Designing a helical minibinder against a DUF1653 domain

The site on this DUF1653 domain-containing protein from Candidatus Kaiserbacteria posed a problem of mixed chemistry. A binder had to cover nonpolar and aromatic side chains while accommodating nearby carboxylates and exposed loop backbone, groups that are costly to bury without a polar partner.

Target sequence: MIETLRENPKEVFKKGDLVKFKEGIDLTAFGSEFQAATAYRVLHFEHHDDEGGDAVWIGPNDMSPQDVEDFQPELAVELRQEKYKRVFPVATAHLRKVLN

Starting binder: MKKKALEFIKEQIDRMKDPVEFILKSPGKEKEKAEKILKEINKLLEDPDSKKNIKRIMSLISRLEYIYNEAKENQ

Backbone model:
Amino acid sequence: MIETLRENPKEVFKKGDLVKFKEGIDLTAFGSEFQAATAYRVLHFEHHDDEGGDAVWIGPNDMSPQDVEDFQPELAVELRQEKYKRVFPVATAHLRKVLN
Amino acid sequence: MKKKALEFIKEQIDRMKDPVEFILKSPGKEKEKAEKILKEINKLLEDPDSKKNIKRIMSLISRLEYIYNEAKENQ
């Protein structure tokens, strides 16, 4: 017996996945760095049990593979490099995977 | 570096000013949730040298972003 949420099965997000914001999400709270039509790279997954659920840290699609591989959330706060200025945690409920 | 992390967090909180105002005017559960989160953020800011606190604050800001969209969808 499954008491689920339904179901919908959560998409499984992992480092390196490409994502976009779902349609209808109001990006005002995310600032001008994020756009609905733009794809972003998943850098780190966080599991959370509270409201809002799981989150992923996402960043620009043009980050080097090495920077994606080496990313840890503390870098986004401690290092103020241009690429880390645009990296933020976002609830997975707001995102969808895109091909590749 | 710690001073820069605090400035970064302040920038994120400033970015959230208008969304938070929208949430706080909401009549539903979203207001109460946001007030608790803001209280926790303010408490964590009392020790901004803690990397754990800074990471937690960013996660809480992510929760405010989620709540904003819930409140907007419900209105």

Every structure here was computed, and every verdict on binding came from a prediction about the interface, not a measurement. The binder met the target through its first and third helices. Each candidate was made from the incumbent, the best design so far, and compared with it. All mutations were in the binder.

The first candidate, K55L with N69E, ranked lower. K55 had rested against target P73, and N69 had hydrogen-bonded to the backbone of target D26. The candidate could not be placed reliably, so its contacts were unknown. Glutamate beside D26 may have been repelled, but either mutation could have been responsible.

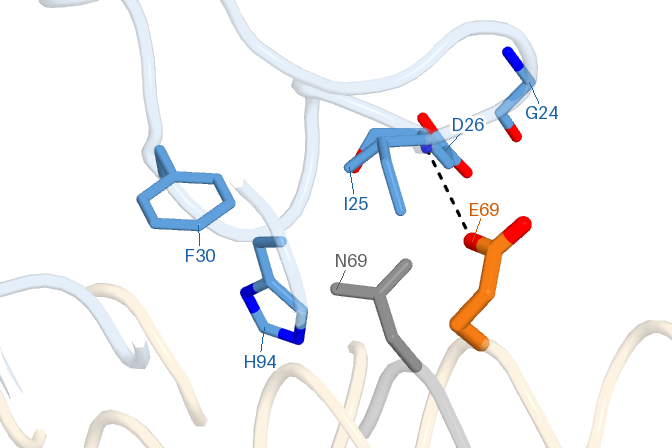
N69E near target I25, D26 and H94, with the old side chain in gray, the new one in orange and target residues in blue. In every panel, a dashed line is a polar contact in that particular model; some don't hold up in repeat predictions, and the text doesn't count them.

E65M with K72R was predicted to be neutral. In helix 3, methionine lay against target A29 and F30 as glutamate had, and arginine preserved the salt bridge to target D26. Binder R15 lost its backbone hydrogen bond to A29. The starting design remained the incumbent.

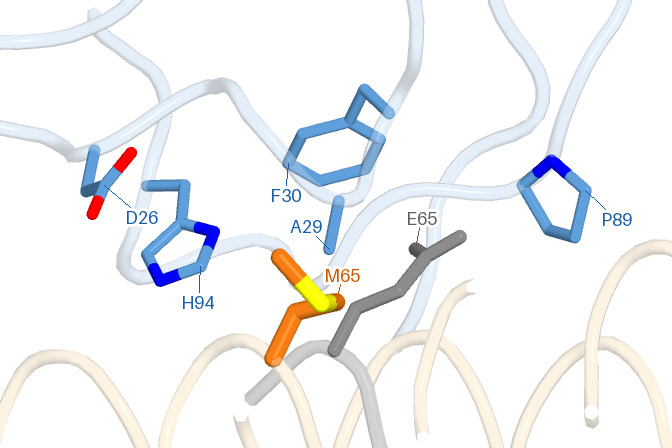
E65M beside target A29 and F30.

K51R with N69H ranked lower. The original residues had formed a salt bridge to target E78 and the backbone hydrogen bond to target D26, respectively. No trustworthy binding mode emerged, leaving the cause unresolved.

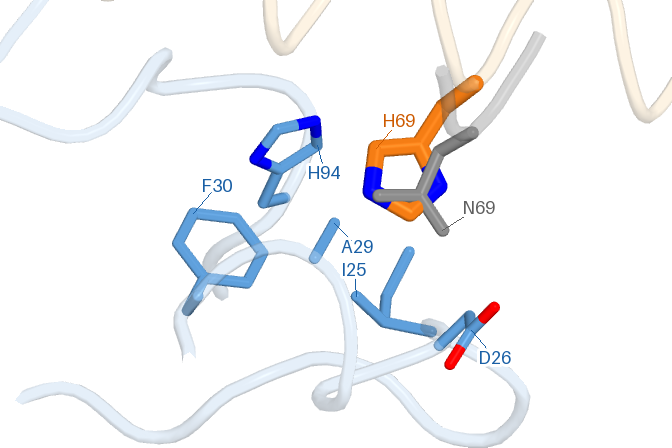
N69H near target D26 and H94.

S62D with R63D was predicted to be strongly deleterious. S62 had touched target P89, while R63 had paired with target D50 and hydrogen-bonded to H48 and the neighboring loop backbone. The new placement was uncertain, but adding carboxylates beside an acidic loop plausibly caused repulsion.

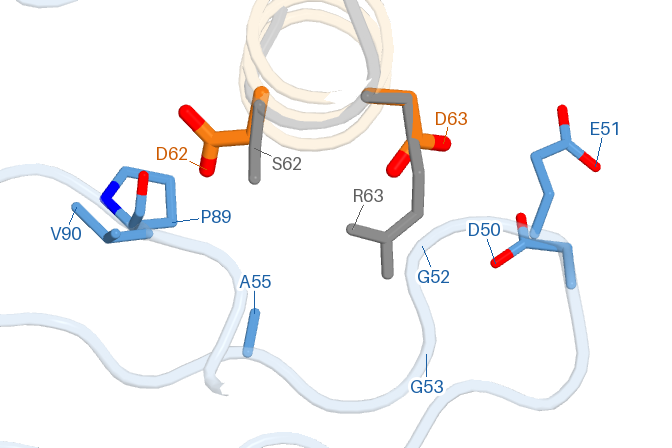
R63D and S62D, laid onto the earlier design's pose, near target D50, E51 and P89.

I54R ranked far higher. Isoleucine in helix 3 had leaned on target V77, whereas arginine formed a salt bridge with target E78, a role that binder K51 gave up. The long, positive side chain apparently served this acidic spot better. This candidate became the incumbent.

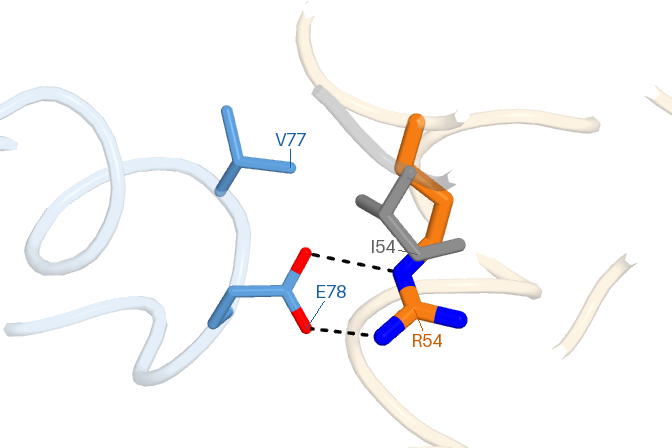
I54R beside target V77 and E78.

R54Q with E65D ranked lower. Glutamine fell back against target V77, and binder K51 resumed the bridge to target E78. Aspartate still touched target A29 and F30. Losing arginine's charge was a likely cost, though E65D could also have contributed.

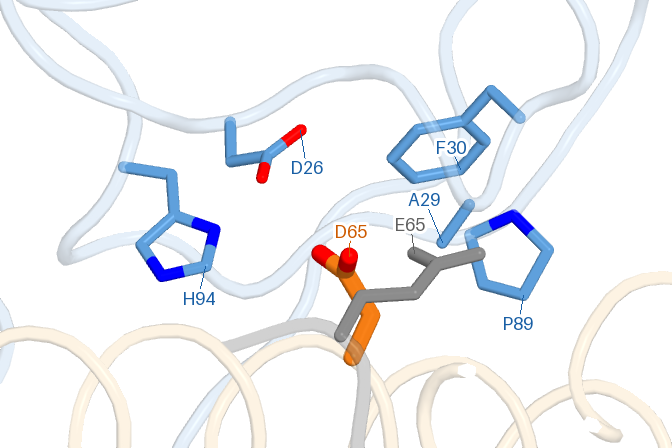
E65D near target A29 and F30.

M1E with F8R was predicted to be highly deleterious. Position 1 hardly reached the target in either form. F8, in helix 1, had nestled among target V77, R80 and F88, but arginine left them for target K85. That suggested the aromatic ring mattered, although the mutation was not tested alone.

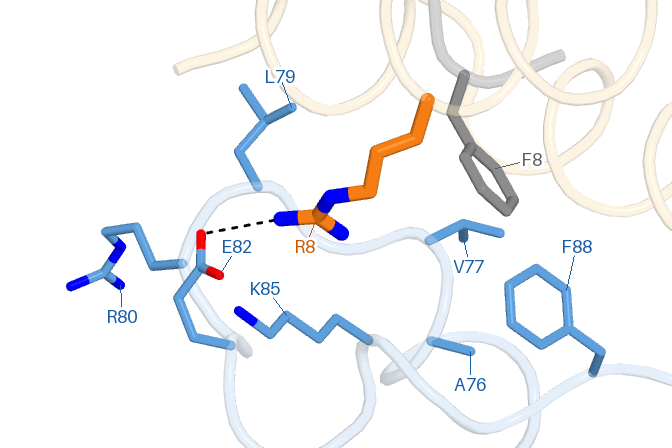
F8R among target V77, R80, K85 and F88.

M58W with R63M ranked far lower. In the middle of helix 3, tryptophan kept methionine's contacts with target W57 and P89 and added A76, V77 and F88, while binder F8 lost touch with F88. M63 could not replace arginine's hydrogen bond to the backbone of target E51. Crowding, the lost bond or both may have outweighed the wider contact.

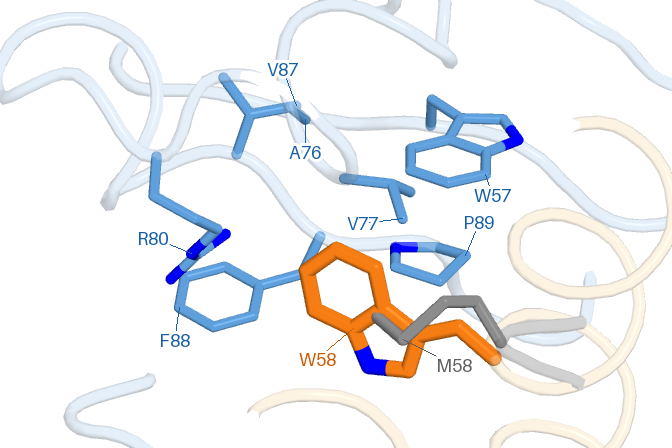
M58W among target W57, V77, F88 and P89.

A5G with Y68W left the ranking essentially unchanged. Glycine in helix 1 only grazed target E78, which alanine had touched. Tryptophan in helix 3 covered target D26 and A29 as tyrosine had, and also reached T28. Neither mutation was kept.

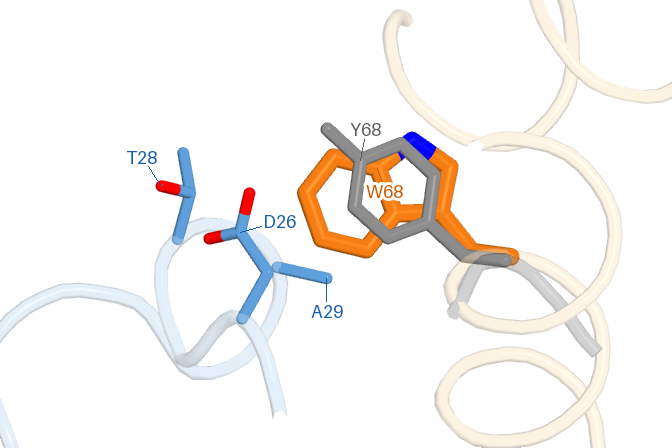
Y68W beside target D26, T28 and A29.

F8T ranked far lower. Threonine still reached target V77 and R80 but no longer met F88. Because this mutation stood alone, it was firmer evidence that position 8 needed a large ring, probably to fill space that a short, branched side chain left open.

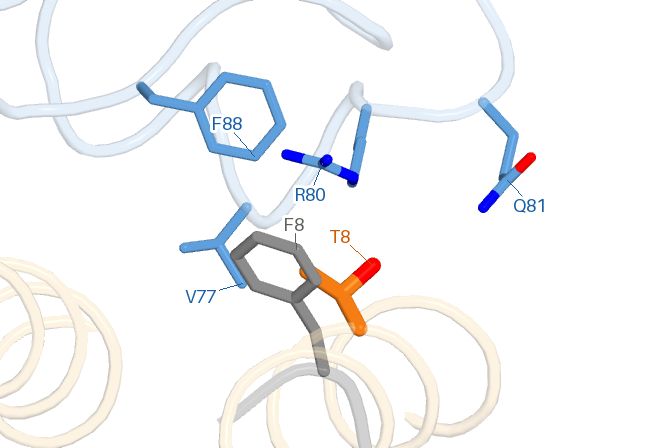
F8T near target V77, R80 and F88.

E40R was predicted to be neutral. Glutamate in helix 2 had made no lasting contact, and arginine gained a salt bridge with target D50. The contacts did not explain why this brought no benefit, and the incumbent stayed.

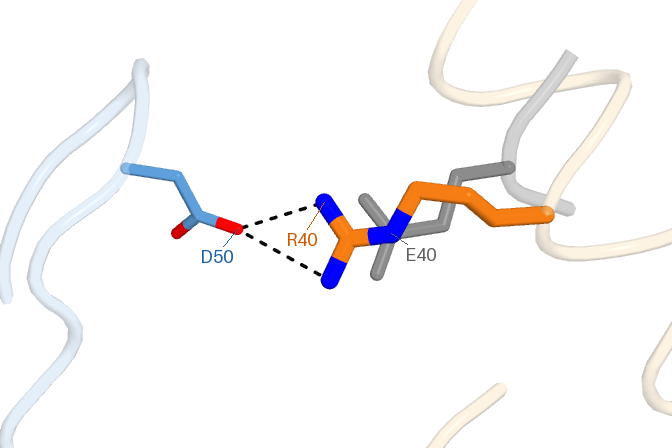
E40R beside target D50.

A5K with E65D ranked lower. Lysine added a salt bridge to target E78, already partnered by binder R54. Aspartate remained against target A29 and F30, while binder Y68 lost contact with A29. Both candidates containing E65D had now fallen, hinting that a short carboxylate suited this nonpolar patch poorly.

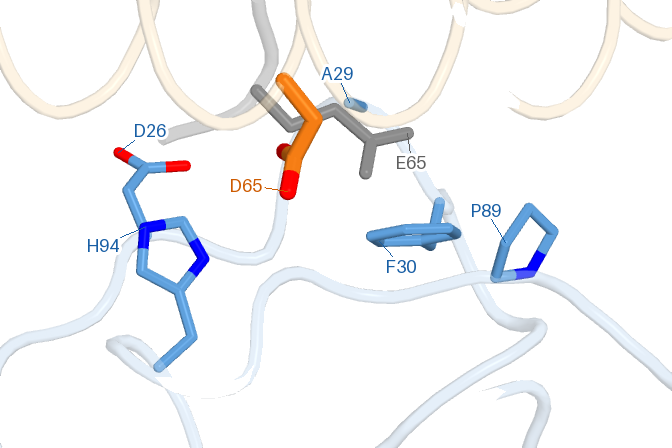
E65D against target A29 and F30.

E65I with E73A was predicted to be beneficial. Isoleucine retained target A29 and F30 and extended to F88, which binder F8 ceased to touch. Position 73 had no stable contact before or after. A branched hydrocarbon plausibly fitted the patch better than glutamate, though methionine had brought no gain in its pairing and an indirect effect of E73A remained possible. Both mutations entered the incumbent.

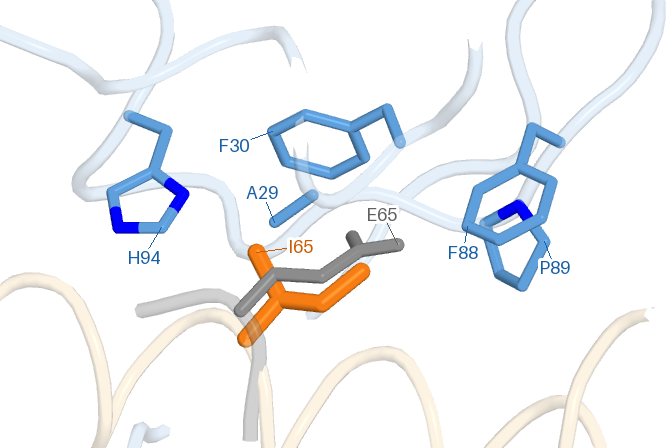
E65I among target A29, F30 and F88.

F8Y with N69Q ranked higher. Tyrosine kept an aromatic ring against target R80. Glutamine preserved the backbone hydrogen bond to target D26 and the contact with H94, while binder S62 gained a hydrogen bond to the backbone of target P89. Both mutations retained the existing chemistry, and neither could be credited separately. The pair was carried forward.

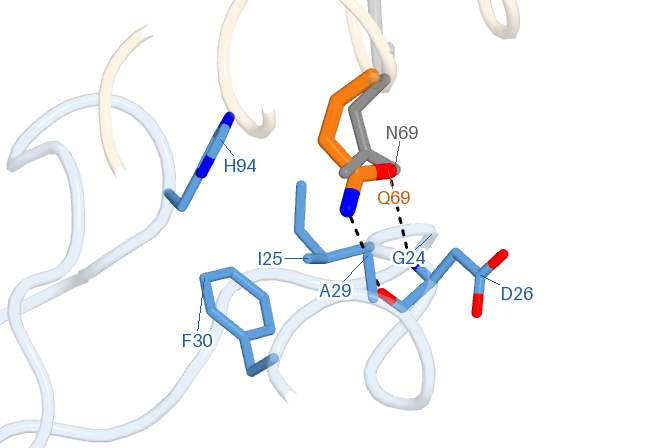
N69Q beside target D26 and H94.

S59T with Y66A was predicted to be deleterious. In helix 3, threonine maintained serine's hydrogen bond to target E46 and also touched H48. Tyrosine had spanned target G52, A91, A93 and H94, whereas alanine merely brushed A91 and H94. Removing the ring seemed the likelier cause.

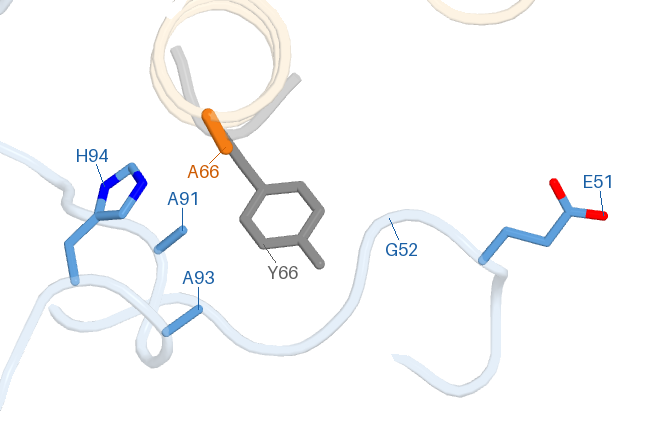
Y66A facing target G52, A91, A93 and H94.

K55S with R63Y ranked lower. Serine lost lysine's salt bridge to target E46 and scarcely reached P73 and E74. Tyrosine lay over target G52 and G53 without arginine's hydrogen bonds to the backbone of E51 and G52. Each mutation removed a positive charge from an acidic neighborhood, so either could have mattered.

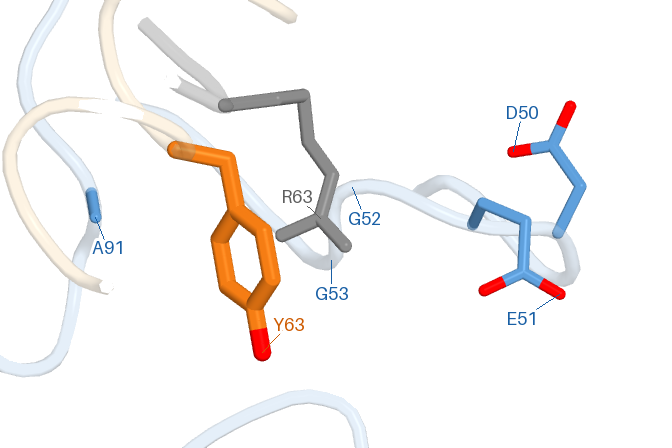
R63Y near target E51, G52 and G53.

Q69K ranked far lower. Lysine touched target I25 and H94 but lost the backbone hydrogen bond to target D26, and binder Y68 lost its own hydrogen bond to D26. Despite the nearby acid, this position appeared to need an amide's hydrogen-bonding geometry more than a positive charge.

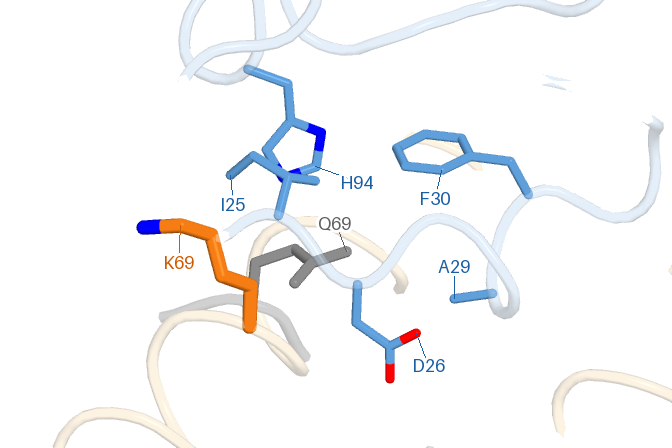
Q69K near target I25, D26 and H94.

The best design overall carried F8Y, I54R, E65I, N69Q and E73A. It ranked far higher than the start, and its interface was predicted with confidence.

Final binder: MKKKALEYIKEQIDRMKDPVEFILKSPGKEKEKAEKILKEINKLLEDPDSKKNRKRIMSLISRLIYIYQEAKANQ

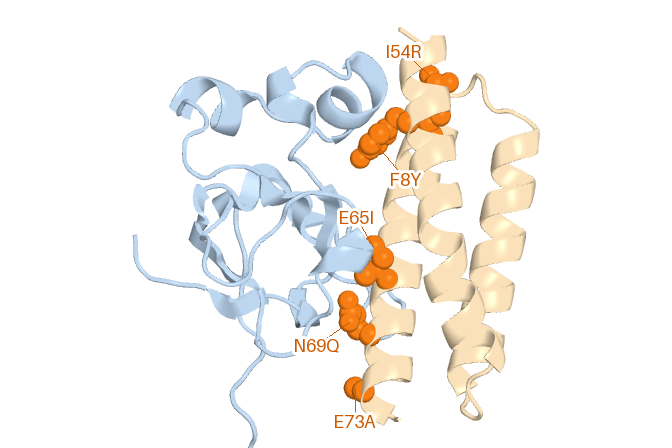
The whole final complex, with the target in pale blue, the binder in pale orange and side chains that differ from the start as orange spheres.

The predictions favored a binder whose third helix carried most of the interface, supported by the first. The clearest preferences, each backed by a single mutation, were arginine at binder position 54 for target E78, an aromatic ring at 8 against target R80, and an amide at 69 for the backbone of target D26. Paired mutations gave more tentative support to isoleucine at 65 on target A29, F30 and F88, methionine at 58 against target W57 and P89, and tyrosine at 66 over target A91, A93 and H94. They also favored keeping K55 near target E46 and R63 at the loop around target E51.

The changes to avoid, by the same predictions, were threonine or arginine at binder position 8, lysine at 69 and, less certainly, acids at 62, 63 and 69, aspartate at 65 and extra bulk at 58. An added salt bridge or a broader contact did not by itself raise the ranking.